Researcher: A phenylalanine sits on a strand of our target, right beside a run of acidic residues. The target is the Crp-type helix-turn-helix domain of ArcR, a transcriptional regulator from Staphylococcus aureus, and the binder is a nanobody, numbered sequentially rather than by an antibody scheme.

Target: KFAKDRIIKLICHLCQTVGYDQDEFYEIKQFLTIQLMSDMAGISRETAGHIIHELKDEKLVVKDHKNWLVSKHL

Starting binder: EVQLVESGGGVVQPGGSLRLSCAASGFTSNSNKMYWYRQAAGIERELIASITGDGRAEYVDSVKGRFTISRDNSENTMYLQMNSLRAEDTGLYYCARFGLAPSNGRGIEEYWGQGTLVTVSS

A model of the two together, with the target as the first chain:
């Protein structure tokens, strides 16, 4: 899916640029909102929200209050 | 079996101290980052402190200077020393850690204890 690929590429870019490597996952300590991610990926907020929900259901990302944990197998 | 067990909660007066423990068992690695959370009635669970495997600690502003997180990797145990306790510190305290599922290695598995209750009242 085109939009899902954009969100995944955005998240991977954030892991590589501002993420902390915690061995089995990355930790992104920046405060990220669905709106900000949608703006950065060039897709609607509603679409970004659905994609993020799907990634959470797969446990590929975890929102830990103000942090994001991202599986290295994303 | 993977398990996190908190202990050390109790009832104290304002200004008092408590030391919480989180014993971890069944994990294949003792070097993963560990976390303390708390949950007051009617509020979402909040992160308050974390400590890396090599001992680097981080705190939220509301507990800095009053709480100290530490760990003993030889006993696979994490501690939270809580000093100068206030009524707003009342809540259920959880330890947590995260890692990839052992069998499949793809998704992030969340491990949580059952919590230990801290009550600060006069």
């Amino acid at each position: 899916k085109f939009a899902k690929d954009r969100i995944i590429k955005l998240i991977c870019h954030l892991c590589q640029t501002v993420g902390y490597d915690q061995d089995e996952f990355y930790e992104i300590k920046q405060f990220l909102t669905i709106q900000l991610m949608s703006d950065m990926a060039g897709i609607s907020r509603e679409t970004a929200g659905h994609i993020i929900h799907e990634l959470k259901d797969e446990k590929l990302v975890v929102k830990d209050h103000k942090n994001w944990l991202v599986s290295k197998h994303l | 079996e993977v398990q996190l067990v908190e202990s050390g909660g109790g009832v104290v007066q304002p200004g008092g101290s408590l030391r919480l423990s989180c014993a971890a068992s069944g994990f294949t690695s003792n070097s993963n980052k560990m976390y303390w959370y708390r949950q007051a009635a009617g509020i979402e669970r909040e992160l308050i402190a974390s400590i890396t495997g090599d001992g680097r600690a981080e705190y939220v502003d509301s507990v800095k200077g009053r709480f100290t997180i530490s760990r003993d990797n030889s006993e696979n145990t994490m501690y939270l020393q809580m000093n100068s306790l206030r009524a707003e510190d009342t809540g259920l305290y959880y330890c947590a850690r995260f890692g990839l599922a052992p069998s499949n290695g793809r998704g992030i598995e969340e491990y949580w204890g059952q919590g230990t209750l801290v009550t600060v009242s006069s």

Modeller: Every structure and outcome here is computed, so treat them as plausible predictions that no measurement has confirmed. That phenylalanine, target Phe25, meets Phe98 and Ile108 of the binder's CDR3 loop, as does target Leu69. Binder Lys33, Glu58 and Glu109 form salt bridges with target Glu27, Lys29 and Lys59, respectively.

Researcher: How would Phe98Trp change the interaction?

Modeller: It is predicted to strengthen it, and becomes the running best. Tryptophan keeps target Phe25 and Leu69, reaches Val62 and hydrogen-bonds to Asp64. Its larger ring and NH group probably suit a hydrophobic patch with an acidic rim. Elsewhere, CDR1 gains hydrogen bonds to target Asp23 and Glu24, while binder Tyr37 and Leu100 lose theirs to target Asp64 and Glu24.

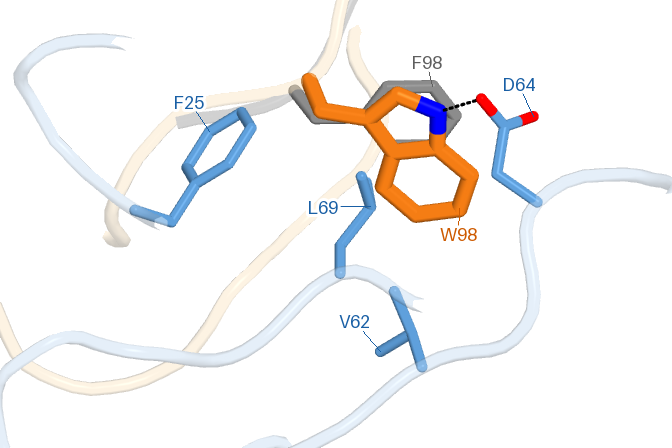
Phe98Trp, with the old side chain gray, the new one orange, and target Phe25, Val62, Asp64 and Leu69 blue. Throughout, dashed lines are the polar contacts of just the one model drawn; only those that persist from model to model count as bonds in the text.

Researcher: Should a variant with Ser31Tyr and Glu109Leu bind worse than the running best?

Modeller: Yes, it is predicted to bind worse. In CDR1, Ser31 only grazes target Gln22 and Asp23, whereas tyrosine lies against another surface, including target Ile8, Ile51 and Leu55, with the binder docked differently. CDR3 position 109 loses its faint contact with target Lys59. Neither replacement can be blamed alone.

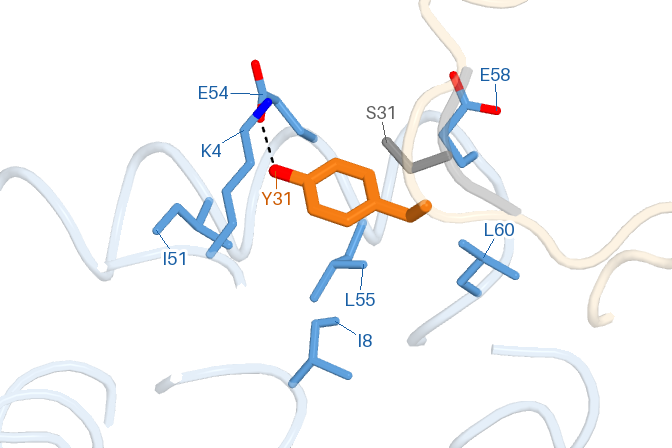
Ser31Tyr, with the old binder overlaid on the new pose, near target Ile8, Ile51, Glu54 and Leu55.

Researcher: Could Ser31Arg with Gly99Lys give a tighter hold?

Modeller: No, the modelled hold is looser. Like their predecessors, both residues merely brush the target, and binder Arg97 loses its salt bridge to target Glu24. That loss may be the cost, since neither new charge finds a firm partner.

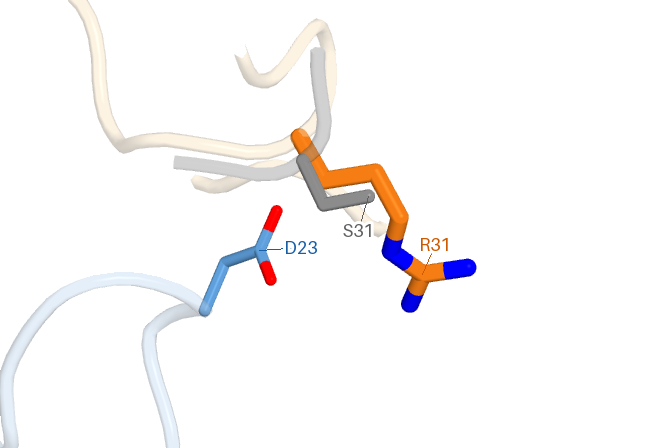
Ser31Arg beside target Asp23.

Researcher: Is Arg56Tyr, in CDR2, an upgrade?

Modeller: No, it is a predicted sideways move. It removes a positive charge near target Lys29, but tyrosine makes no lasting contact. That repulsion seems to cost little.

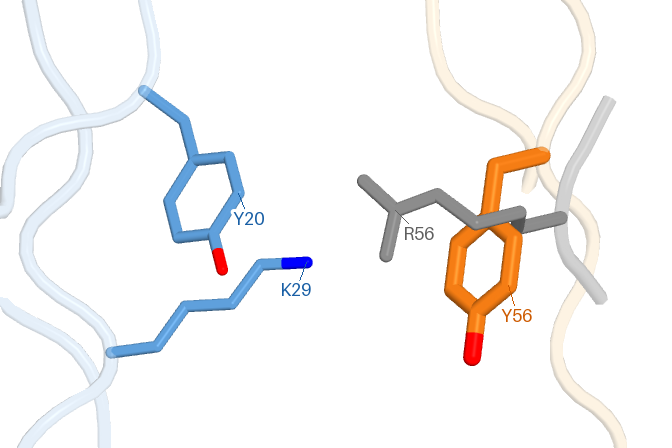
Arg56Tyr with target Tyr20 and Lys29.

Researcher: Would you expect Tyr35Val, in CDR1, to help the binder engage?

Modeller: No, computed engagement seems unaffected. Valine gives up tyrosine's hydrogen bond and packing with target Asp64, and contacts with target His65 and Val62 drop away. Binder Leu100 gains contacts with target Glu24 and His73, which may compensate.

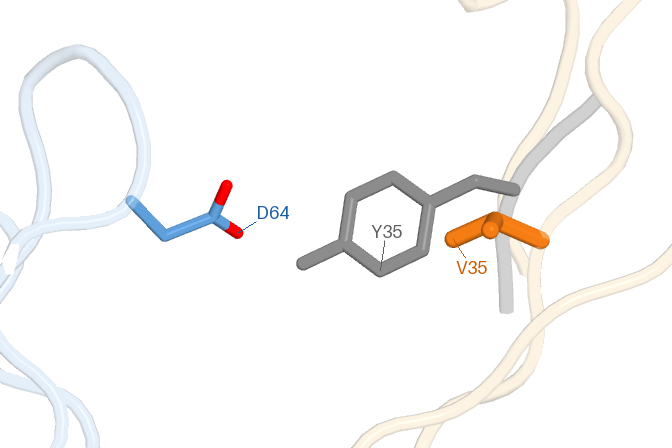
Tyr35Val beside target Asp64.

Researcher: Weaker or stronger with Ser31Arg and Tyr35Thr?

Modeller: Neither, by prediction. Arginine rests against target Asp23, which serine only skims, while threonine loses the bond to target Asp64. Again, binder Tyr35 looks dispensable.

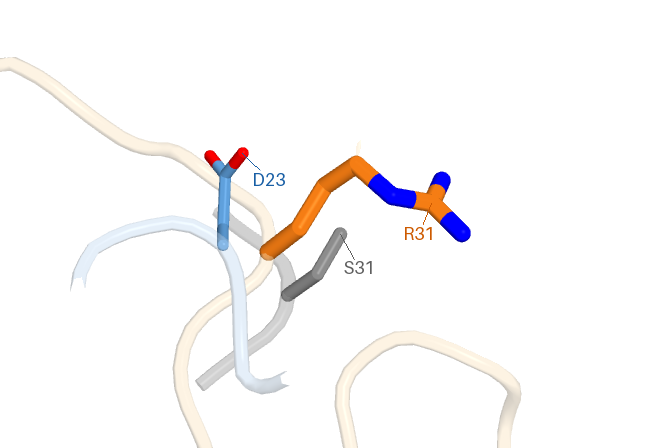
Ser31Arg near target Asp23.

Researcher: What would Thr28Gly do to the interaction?

Modeller: It is expected to change little. This CDR1 position loses its hydrogen bond to target Glu24, apparently a minor one. The running best still carries only Phe98Trp.

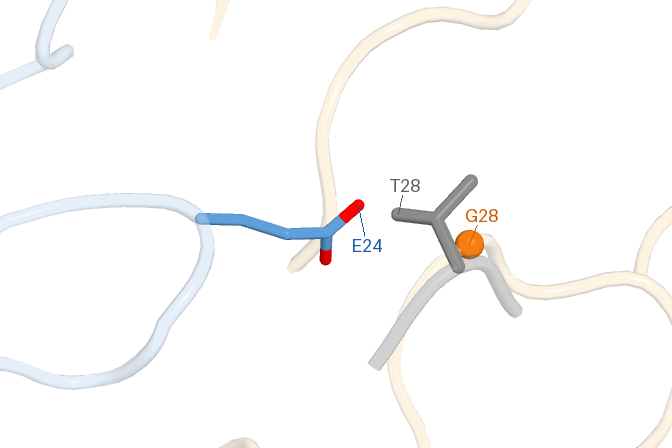
Thr28Gly beside target Glu24.

Researcher: Should Ser31Thr, Lys33Arg and Thr52Pro together bind worse?

Modeller: No, they are predicted to bind better, and all are kept. In CDR1, arginine preserves lysine's salt bridge to target Glu27, loses a backbone hydrogen bond to target Gln22 and sits near target Lys29, which binder Arg56 no longer approaches. Position 31 stays marginal, and CDR2 position 52 has no stable contact either way. These contacts don't clearly explain the gain.

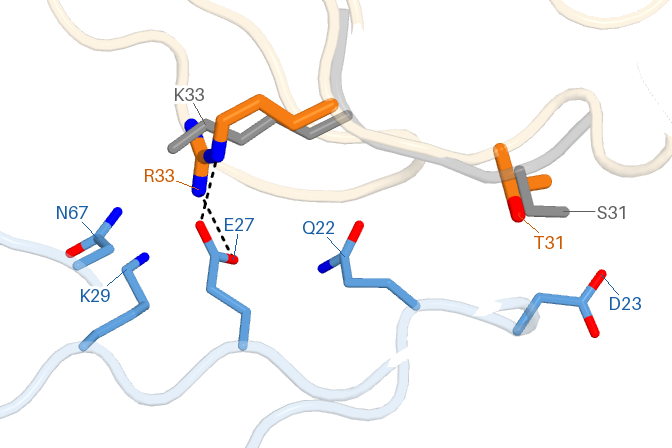
Lys33Arg and Ser31Thr with target Gln22, Asp23, Glu27 and Lys29.

Researcher: Could Arg97Gly tighten the hold?

Modeller: No, the predicted hold is far looser. This CDR3 arginine pairs with target Glu24, and without it the binder cannot be placed reliably. Losing the charge pair probably matters, and glycine may also make the loop too flexible.

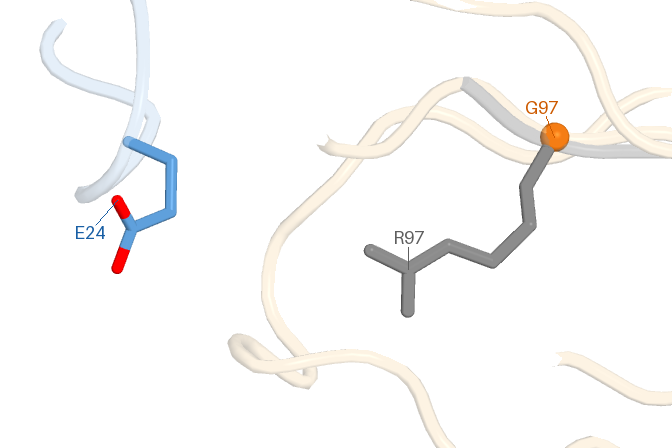
Arg97Gly with target Glu24.

Researcher: Is Gly99Thr an upgrade over the running best?

Modeller: Yes, a predicted upgrade, and it is carried forward. Where glycine hardly reaches target Glu24 and Phe25, threonine hydrogen-bonds to Glu24. A short hydroxyl side chain may fit this part of CDR3 better than the long lysine tried earlier. Binder Arg106 also gains contact with target Leu60.

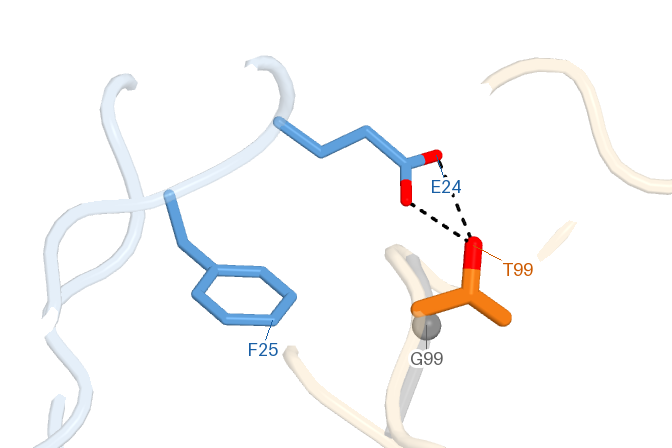
Gly99Thr beside target Glu24 and Phe25.

Researcher: Would you expect Thr99Gly with Arg106Tyr to help?

Modeller: Yes, it is expected to help, and becomes the running best. Position 99 loses its bond to target Glu24. In CDR3, tyrosine retains arginine's contacts with target Leu60 and His73 and the backbone bond to Ser71. Binder Glu58 gains a salt bridge to target Lys66, while binder Gly105 loses its bond to target His73.

With glycine restored, only Tyr106 distinguishes this from the running best before Gly99Thr, so it earns the credit. An uncharged ring plausibly suits leucine and histidine neighbours better.

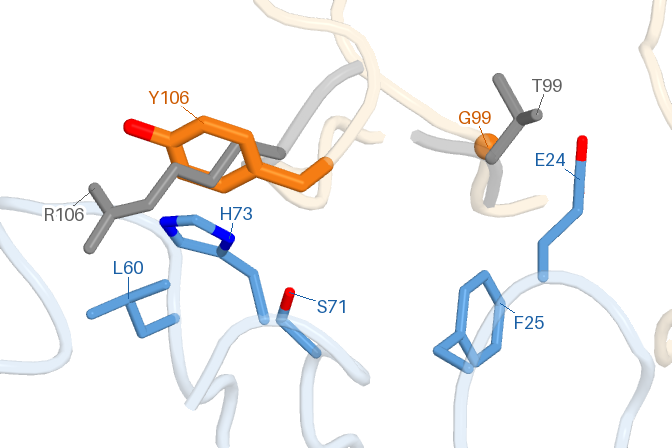
Arg106Tyr and Thr99Gly with target Glu24, Phe25, Leu60, Ser71 and His73.

Researcher: Weaker or stronger with Tyr35Arg, Arg97Leu and Gly107Asp?

Modeller: Far weaker, as modelled. Arg35 swaps a hydrogen bond for a salt bridge with target Asp64, and Asp107 in CDR3 contacts target Lys59 more fully. But Leu97 cannot pair with target Glu24, and contacts elsewhere with target Asp23, Phe25 and Lys66 disappear. Losing Arg97 is the likeliest cause, given Arg97Gly, though this trial doesn't isolate it.

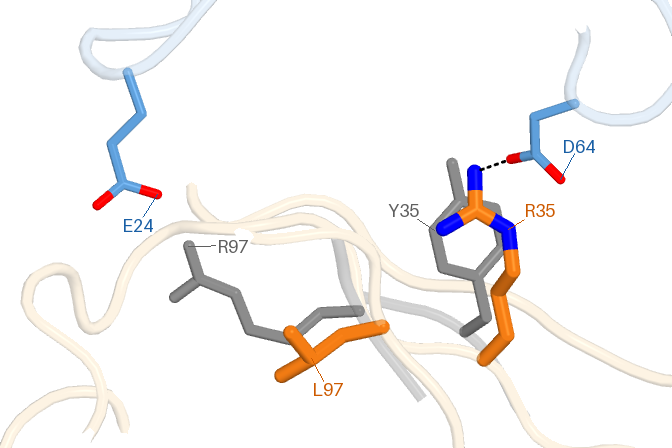
Tyr35Arg and Arg97Leu with target Glu24 and Asp64.

Researcher: Should the variant with Ala57Thr, Trp98Phe and Tyr106Arg bind worse?

Modeller: Yes, far worse in the prediction. Phenylalanine keeps the packing but cannot hydrogen-bond to target Asp64, and arginine loses target Leu60, although binder Gly105 regains its bond to target His73. CDR2 position 57 makes no consistent contact before or after. Undoing both earlier aromatic gains probably explains the drop.

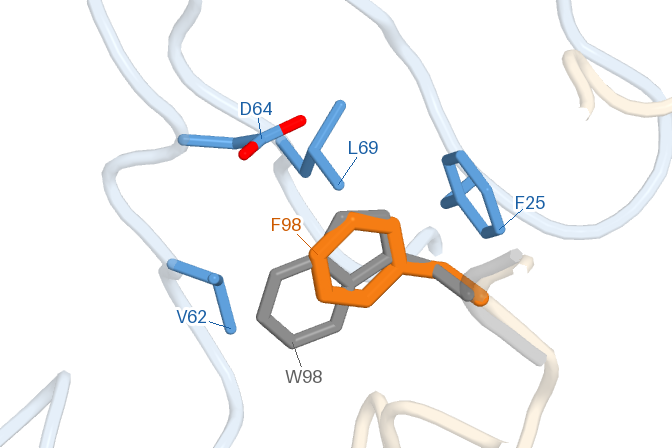
Trp98Phe among target Phe25, Val62, Asp64 and Leu69.

Researcher: Could Gly107Ala give a tighter hold?

Modeller: No, the computed hold stays similar, so glycine remains. Alanine turns a glancing contact with target Lys59 into packing, seemingly too little to matter.

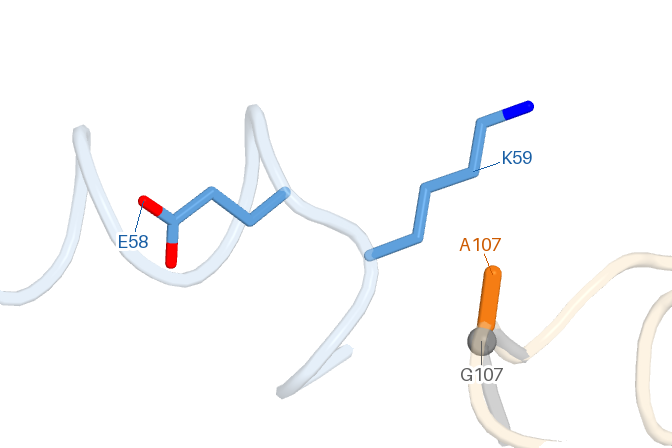
Gly107Ala beside target Glu58 and Lys59.

Researcher: Is the combination of Thr31Lys, Leu100Tyr and Tyr106Arg an upgrade?

Modeller: No, it is a large predicted downgrade. Lys31 settles against target Asp23. Tyr100 keeps leucine's contact with target Glu24, adds Phe25 and His73, and hydrogen-bonds to the target backbone at Glu24 and Lys72. However, Arg106 loses target Leu60, and the salt bridge to target Lys66 goes. Losing Tyr106 may contribute, but the replacements can't be separated, and the added contacts don't rescue the design.

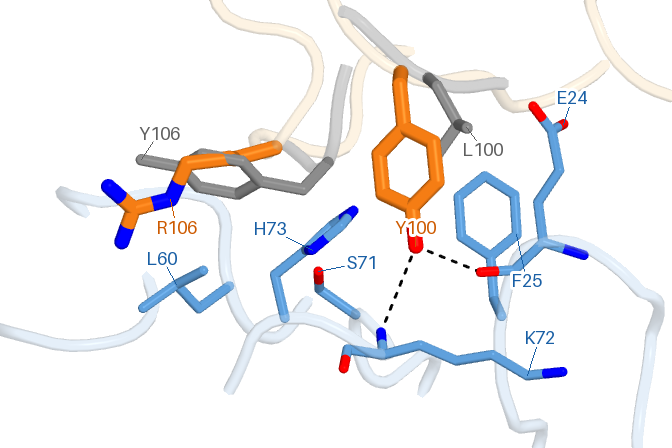
Leu100Tyr and Tyr106Arg with target Glu24, Phe25, Leu60, Lys72 and His73.

Researcher: Would you expect Ser29Glu with Glu109Gln to help engagement?

Modeller: No, they are predicted to hinder it. In CDR1, serine hydrogen-bonds to target Asp23, whereas glutamate brings a like charge beside it. Glutamine loses the salt bridge that Glu109 makes to target Lys59 in the running best. Either change could be responsible.

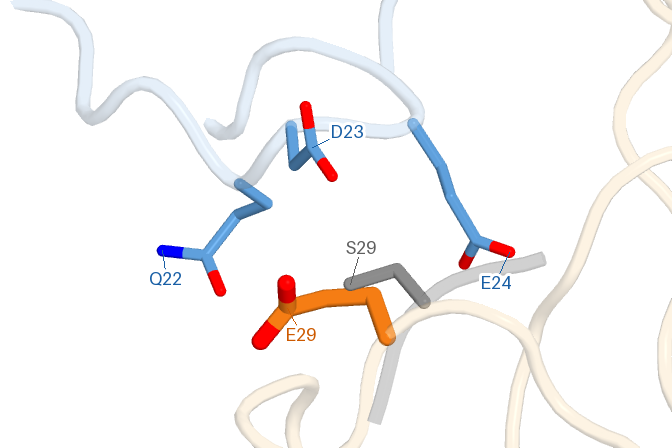
Ser29Glu beside target Gln22, Asp23 and Glu24.

Researcher: Which design is best overall?

Modeller: The one carrying Ser31Thr, Lys33Arg, Thr52Pro, Phe98Trp and Arg106Tyr. It is predicted to bind far better than the start, with moderate confidence in its interface.

Final binder: EVQLVESGGGVVQPGGSLRLSCAASGFTSNTNRMYWYRQAAGIERELIASIPGDGRAEYVDSVKGRFTISRDNSENTMYLQMNSLRAEDTGLYYCARWGLAPSNGYGIEEYWGQGTLVTVSS

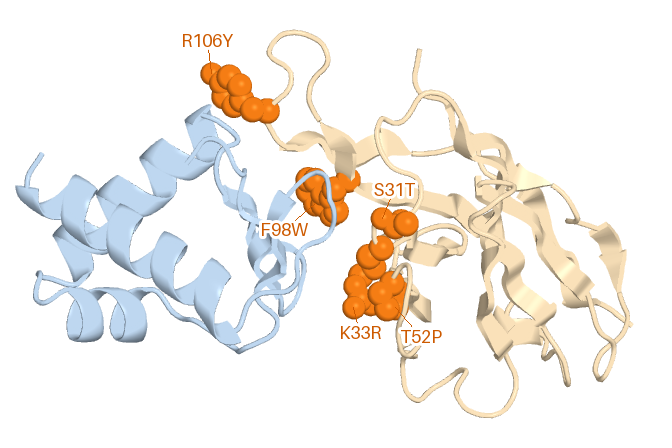
The final complex, with the target pale blue, the binder pale orange and side chains that differ from the start as orange spheres.

Researcher: What does this target want from a binder?

Modeller: The predictions favor an interface carried by CDR3. Tryptophan at 98 covers target Phe25, Val62 and Leu69 while bonding to Asp64, and binder Ile108 shares that hydrophobic patch, though no trial varies it. Tyrosine at 106 suits target Leu60 and His73, and arginine at 97 pairs with target Glu24.

Around that core, they favor complementary polar groups: a positive residue at 33 for target Glu27 and, less certainly, serine at 29 for target Asp23 and glutamate at 109 for target Lys59. Threonine at 99 helps alongside Arg106 but is untested with Tyr106. Binder positions 28, 35, 56 and 107 tolerate some change.

Avoid removing Arg97 or reverting Trp98 and Tyr106, and be wary of an acid beside target Asp23 or a bulky ring at binder position 31, although those last warnings rest on combined replacements.